Mutations in a minibinder designed against a Nocardioides zeae lectin-family protein

The target is an OAA-family lectin sugar binding domain-containing protein from Nocardioides zeae.

Target sequence: MNVRRRLAQLCALPLVAVGLAAAGQAPATAADYEWTLYSNTGSSVAKLVWRDGTNTLCVKRTGSLGTLYGSVRHPDGGWTTLVVHGDSDCRTVSIREDYWTQFSLRSSLRPGGQATWNGYT

Starting binder sequence: QMKLQPIKKFKDGLYVVYLIDDDDPDNWYAYGQFKTKKEAEEARKEVKKNLPEVKKFFEEIRNL

Modelled complex:
Amino acid sequence: MNVRRRLAQLCALPLVAVGLAAAGQAPATAADYEWTLYSNTGSSVAKLVWRDGTNTLCVKRTGSLGTLYGSVRHPDGGWTTLVVHGDSDCRTVSIREDYWTQFSLRSSLRPGGQATWNGYT
Amino acid sequence: QMKLQPIKKFKDGLYVVYLIDDDDPDNWYAYGQFKTKKEAEEARKEVKKNLPEVKKFFEEIRNL
Repeated sequence: MNVRRRLAQLCALPLVAVGLAAAGQAPATAADYEWTLYSNTGSSVAKLVWRDGTNTLCVKRTGSLGTLYGSVRHPDGGWTTLVVHGDSDCRTVSIREDYWTQFSLRSSLRPGGQATWNGYT
Repeated sequence: QMKLQPIKKFKDGLYVVYLIDDDDPDNWYAYGQFKTKKEAEEARKEVKKNLPEVKKFFEEIRNL
């Protein structure tokens, strides 16, 4: 998919476009994702979920007591950030469809700090 | 200063490229989530090649 590679280059000031090894990746349409933020001891702190069909970003707590910040990067370099104080929350994100970009998840507490992943919206 | 670490395999069997902040060793920065060590090693090579840009990116997301 030539479009995927071009979109990644347009979006990636940092090298997040290579965060998923392009060799061996299935040429998928935009997809649902579930990623895990780990503590420094390897336990799960939280999960970031992207639901493609509804452009929904969710954060689910699995361990941390801190505030959770789940985010997705827009083409203009700005971010939509979902702040979660409880067990989970979701929000619909108005963002370009089929856009290769960066997602991030961090906790206000420092078990594992912060994480980032690449995906299609 | 963030320092790139060896590939770490987590309890769910996934591999992660990560960095540790040497002036605050409790700060870490996870990059990606890979099913195989080979995929993670490839990603780590790209992170190492472009380390200054990766560091700037993690500084940006720290304040989101």

All structures and binding effects described here come from computational models, and none is an experimental result.

The first mutant combines p.Ala30Met and p.Phe58Ile, and is predicted to bind about as well as the starting design, which remains the incumbent. Binder position 30 lies in a strand whose backbone hydrogen-bonds to target Gln114 and Thr116. Methionine preserves this pairing and reaches beyond target Ala115 to Leu37 and Tyr38. In the binder's helix, Ile58 largely gives up the packing that phenylalanine has against target Gln114 and Thr116. The two changes may offset each other, or each may matter little.

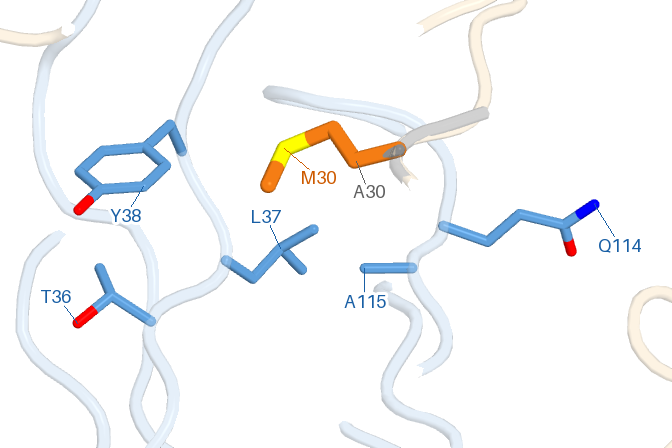
Binder mutation p.Ala30Met near target Leu37, Tyr38, Gln114 and Ala115, with the old side chain gray, the new one orange and target residues blue. Only one of the repeated predictions is pictured each time, with dashes for its possible hydrogen bonds; the text counts only contacts that most of the models share.

The mutation p.Glu60Asp is expected to be neutral and is not kept. From the binder's helix, Glu60 forms a salt bridge with target Arg73 and both hydrogen-bonds to and rests against target Trp79. Aspartate has the same charge but is one carbon shorter, and holds no stable contact. These interactions may be dispensable, or new hydrogen bonds elsewhere, such as binder Asp26 to target Asn40, may compensate.

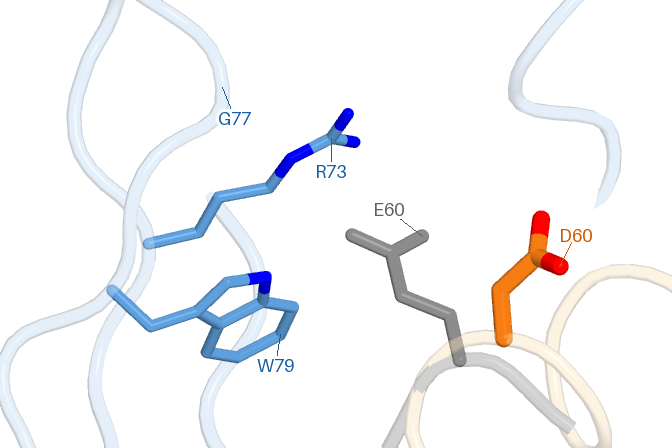
Binder mutation p.Glu60Asp near target Arg73 and Trp79.

With p.Ala30Leu, the result is a large predicted loss, and the incumbent stands. Binder Ala30 sits against target Ala115, between its own backbone bonds to Gln114 and Thr116. The mutant yields no reliable bound structure, so the cause must be inferred. Since methionine is accommodated in the earlier double mutant, size alone is an unlikely explanation. Branched leucine may be unable to bend out of the way as a flexible, unbranched chain can.

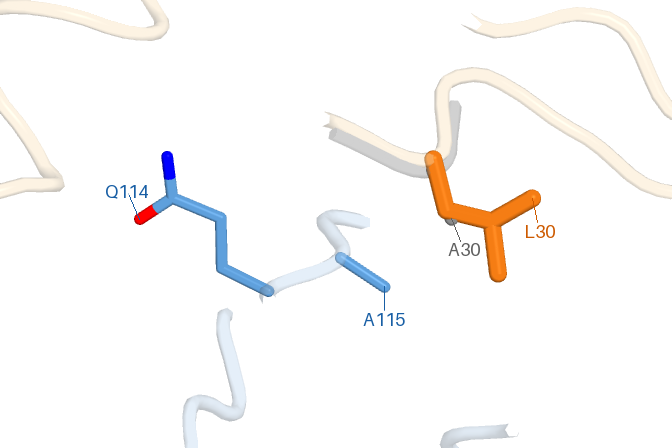
Binder mutation p.Ala30Leu near target Gln114 and Ala115.

Together, p.Phe34Pro and p.Glu39Lys are expected to hurt binding severely and are discarded. Binder Phe34, in a loop, only grazes target Leu20 and Ala21, and Glu39, in the helix, only grazes target Ala21. The mutant cannot be placed on the target with confidence, which such light contacts do not explain. Proline could distort the loop, or the charge reversal could unsettle the binder's helix.

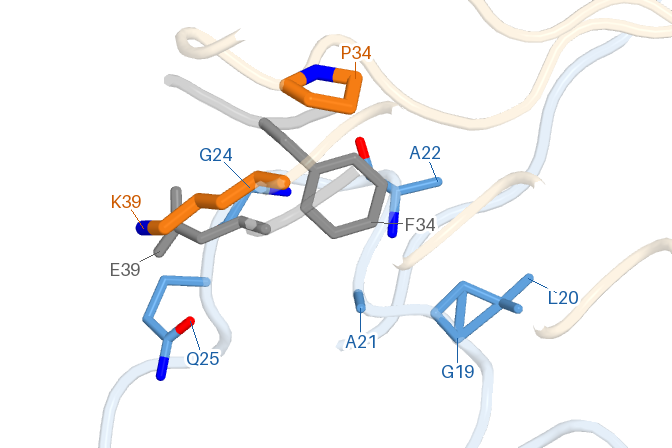
Binder mutations p.Phe34Pro and p.Glu39Lys near target Leu20, Ala21 and Ala22.

Pairing p.Phe10Tyr with p.Trp28Asn gives a predicted gain, and this mutant becomes the incumbent. On a binder strand, Tyr10 retains the phenylalanine's packing on target Tyr38 and also touches Gly42. Binder Asn28 keeps the backbone bond to target Gln114 but loses the tryptophan's contacts with Ser39, Asn40 and Gly112. Binder Gln33 also acquires a hydrogen bond to the backbone of target Glu34. Neither mutation can be credited alone, but the bulky tryptophan appears unnecessary beside these polar and glycine-containing loops.

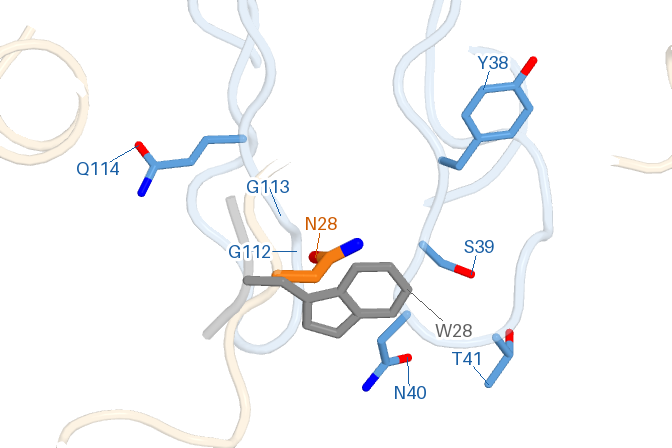
Binder mutation p.Trp28Asn near target Ser39, Asn40, Gly112 and Gln114.

The mutation p.Leu64Gln is expected to hurt and is set aside. Leu64, at the binder's C terminus, lies against target Trp79 and bonds through its backbone to target Arg106. Glutamine still touches Trp79 and finds a hydrogen bond to target Ser71, but the Arg106 bond disappears and the binder shifts on the target. A nonpolar side chain probably seats this end better against the indole ring, and the new polar contact does not seem to repay the exchange.

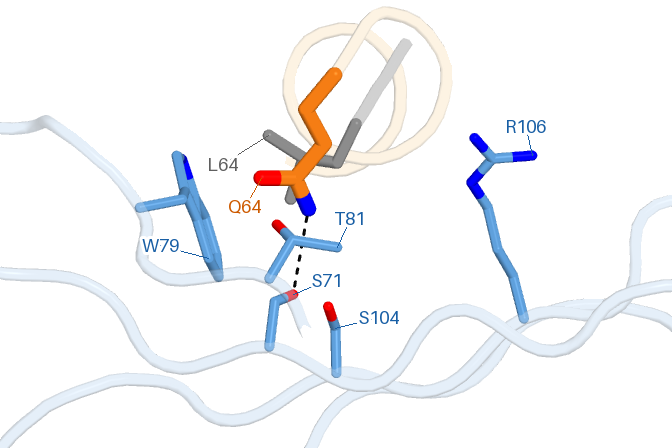
Binder mutation p.Leu64Gln near target Ser71, Trp79 and Arg106.

A predicted loss follows from p.Gln33Ile with p.Phe57Ile, so neither is retained. Binder Gln33, in a loop, hydrogen-bonds to the backbone of target Glu34 and Thr36 and rests on Trp35. Isoleucine has no polar side-chain group for such bonds and lies against target Trp117 instead. In the binder's helix, Phe57 contacts target Pro14, Leu15, Trp79, Gln102 and Thr116, whereas Ile57 reaches only Gln102. The binding position also shifts, and either mutation could be responsible.

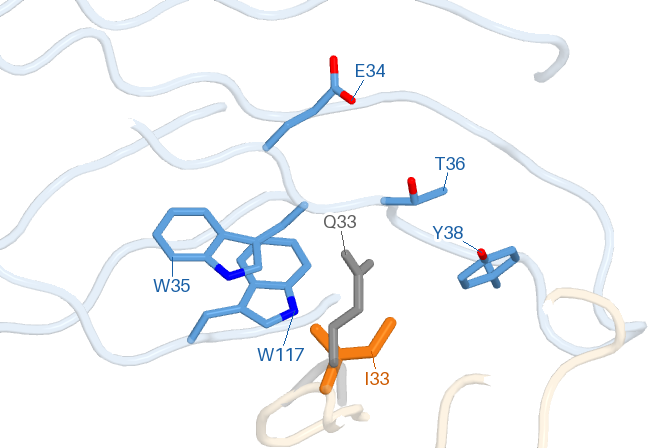
Binder mutation p.Gln33Ile near target Glu34, Trp35, Thr36 and Trp117.

For p.Tyr10Ile, no appreciable change in binding is predicted, and the incumbent keeps its tyrosine. Binder Ile10 still packs on target Tyr38 but no longer reaches Gly42. The binder moves, giving up the hydrogen bonds of its Gln33 while its Asp24 and Asn27 settle against target Arg110. Contact with Tyr38 apparently does not require an aromatic ring at position 10.

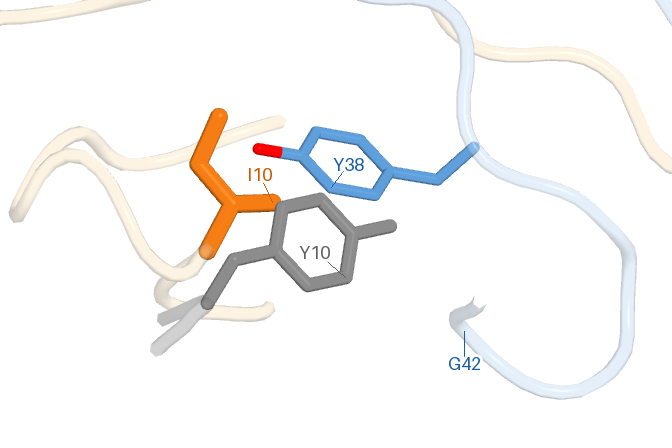
Binder mutation p.Tyr10Ile near target Tyr38 and Gly42.

The combination of p.Tyr10Glu and p.Asn28Ser is expected to help, and both are carried forward. Binder Glu10 packs on target Tyr38, presumably through its methylene groups, and loses the tyrosine's contact with Gly42. The neighboring binder residue, Lys11, now meets Gly42 and forms a backbone-to-backbone hydrogen bond with it. Binder Ser28 preserves the backbone bond to target Gln114. Smaller side chains may let this target loop approach more closely, although the contribution of each mutation is unresolved.

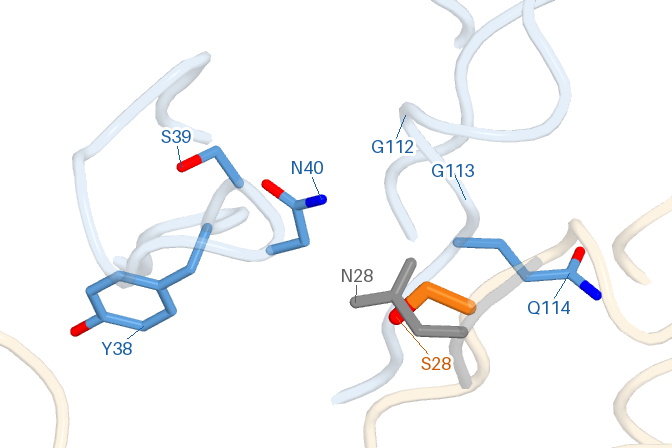
Binder mutation p.Asn28Ser near target Ser39, Asn40, Gly113 and Gln114.

Introducing p.Lys8Leu and p.Glu46Leu produces a large predicted loss, and the incumbent is unchanged. Lys8, on a binder strand, hydrogen-bonds to the backbone of target Asn40, which a leucine side chain cannot do. The contacts between binder Lys11 and target Gly42 vanish as well. In the binder's helix, Leu46 touches target Ala17, where glutamate has no lasting contact. Release of the target loop around Asn40 is a plausible cause, though an effect of Leu46 cannot be excluded.

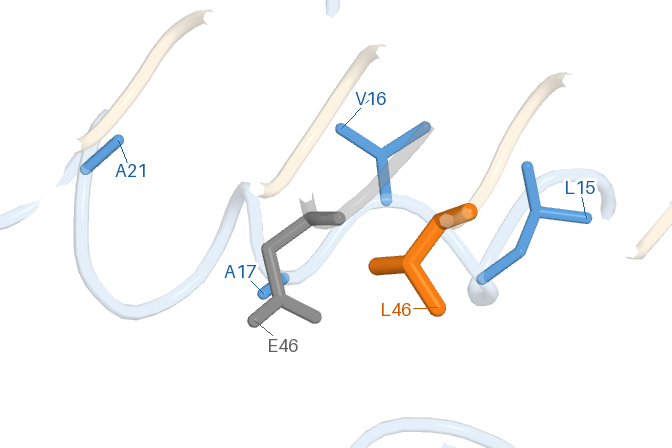
Binder mutation p.Glu46Leu near target Leu15, Val16 and Ala17.

The mutant carrying p.Lys11Gln and p.Gly32Ile is expected to hurt binding greatly and is dropped. Both binder loop residues make backbone-to-backbone hydrogen bonds in the incumbent, Lys11 with target Gly42 and Gly32 with target Thr116. No dependable complex emerges for the mutant. Glycine permits close approach and backbone angles that β-branched isoleucine disfavors, which makes position 32 the likelier cause, but it is not tested alone.

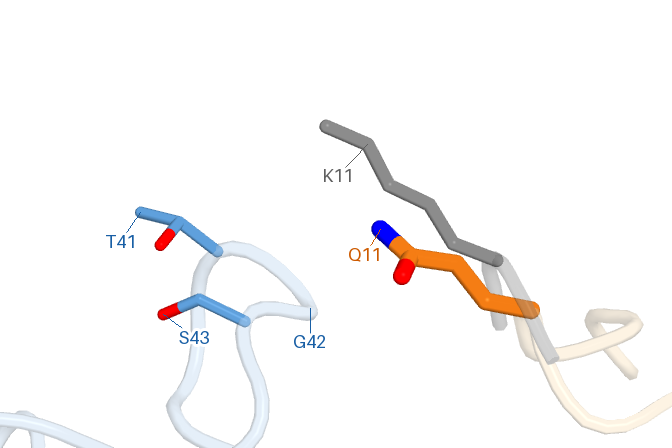
Binder mutation p.Lys11Gln near target Thr41, Gly42 and Ser43.

On its own, p.Phe57Leu brings a predicted gain and defines a new incumbent. Binder Leu57 keeps the phenylalanine's packing on target Trp79 and Gln102 and gives up Thr116, which binder Ile61 now contacts from a turn further along the helix. A smaller hydrophobic side chain may let the helix settle more comfortably. Shape may also count, since isoleucine at this position, in the earlier double mutant, fails to reach Trp79.

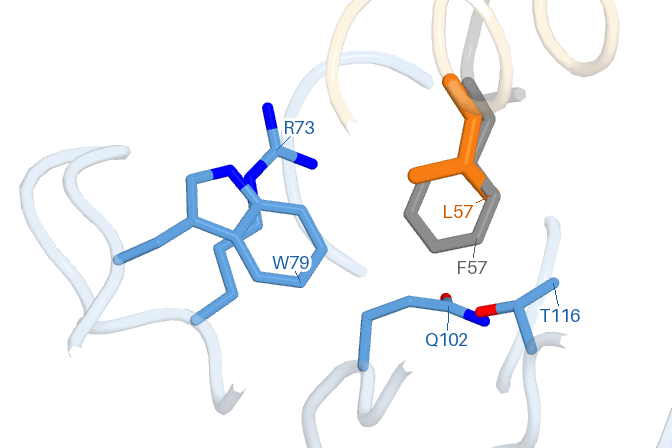
Binder mutation p.Phe57Leu near target Trp79, Gln102 and Thr116.

The mutation p.Asn50Ser is expected neither to help nor to hurt, and asparagine stays. Asn50, in the binder's helix, just brushes target Leu15, and the shorter serine makes no persistent contact. Binder Glu46 comes to touch target Val18, and binder Phe58 touches target Ala115, without evident benefit. Position 50 seems peripheral to the interface.

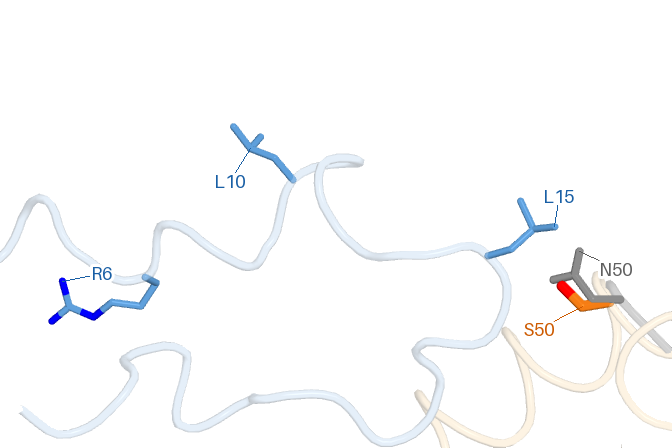
Binder mutation p.Asn50Ser near target Arg6, Leu10 and Leu15.

Combining p.Lys11Thr with p.Ile61Ser results in a predicted loss, and both are rejected. Binder Thr11 remains against target Gly42, trading the lysine's hydrogen bond to Ser43 for one to the Gly42 backbone. Binder Ser61 keeps the backbone bond to target Arg106 and adds a hydrogen bond to Gln114, but forfeits the isoleucine's packing on Trp79, Ser104 and Thr116. That lost nonpolar cover is the more obvious explanation, although position 11 may contribute.

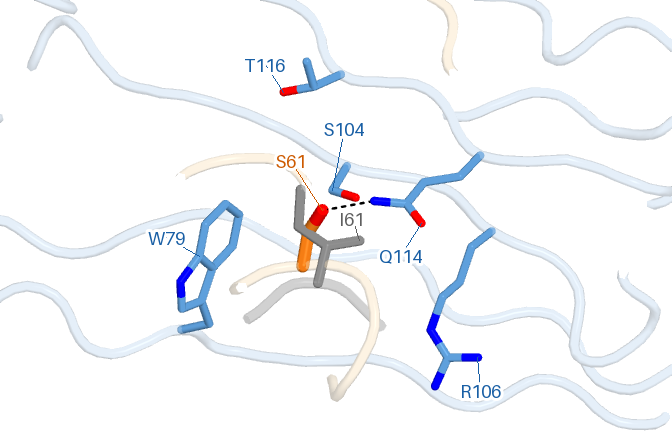
Binder mutation p.Ile61Ser near target Trp79, Ser104, Arg106, Gln114 and Thr116.

With p.Asp24Asn and p.Lys49Ile, predicted binding is essentially unchanged, so the incumbent holds. Asp24, in a binder loop, forms a salt bridge with target Arg110, and uncharged asparagine loses it. Binder position 49, in the helix, has no sustained contact as either lysine or isoleucine. The salt bridge may add little, as is common for ion pairs open to water, unless the second mutation masks its loss.

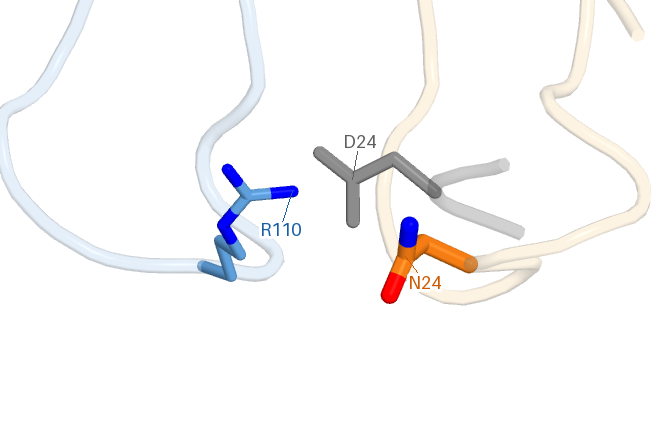
Binder mutation p.Asp24Asn near target Arg110.

The pair p.Glu39Ala and p.Leu57Lys carries a large predicted loss and is not adopted. In the binder's helix, Ala39 loses the glutamate's packing on target Ala23. Binder Lys57 leaves target Trp79 and scarcely reaches Gln102, both of which leucine packs against. A charged group is probably ill suited to a site otherwise filled by hydrophobic side chains, though the change at position 39 may share the blame.

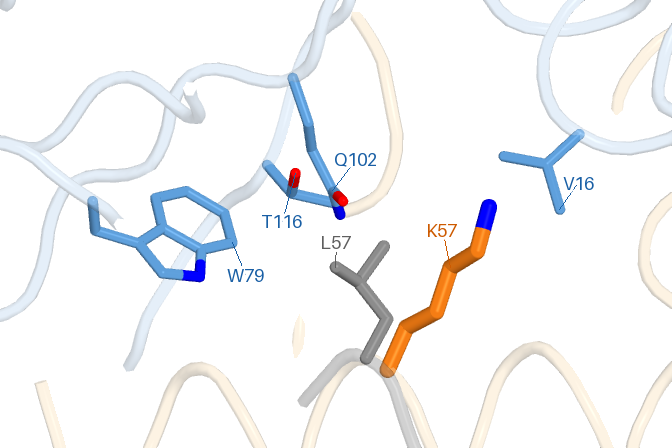
Binder mutation p.Leu57Lys near target Trp79, Gln102 and Thr116.

The best design overall is the incumbent established by p.Phe57Leu. Relative to the start it carries p.Phe10Glu, p.Trp28Ser and p.Phe57Leu, which together give a large predicted gain and a confidently modelled interface.

Final binder sequence: QMKLQPIKKEKDGLYVVYLIDDDDPDNSYAYGQFKTKKEAEEARKEVKKNLPEVKKLFEEIRNL

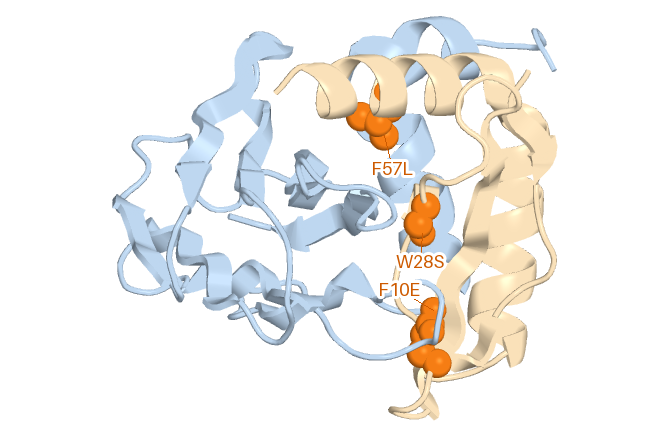
The final complex, with the target pale blue, the binder pale orange and side chains that differ from the start shown as orange spheres.

For this target, the predictions favor a binder that pairs its backbone with target Gln114 and Thr116 through positions 28, 30 and 32, here serine, alanine and glycine. They also favor a compact hydrophobic helix face and tail against target Trp79, supplied by binder Leu57, Ile61 and Leu64. Along the target's other strand and adjoining loop, the preferred design uses binder Gln33 and Lys8 to hydrogen-bond to the backbone of Thr36 and Asn40, and binder Glu10 to lie against Tyr38, where an aromatic partner appears unnecessary. The salt bridges from binder Asp24 and Glu60 seem optional.

The clearest changes to avoid, each a predicted loss on its own, are leucine at binder position 30 and glutamine at 64. Double mutants argue more tentatively against bulk at 32, proline at 34, polar or charged residues at 57 and 61, replacement of Glu39, and hydrophobic substitutes for Lys8 and Gln33.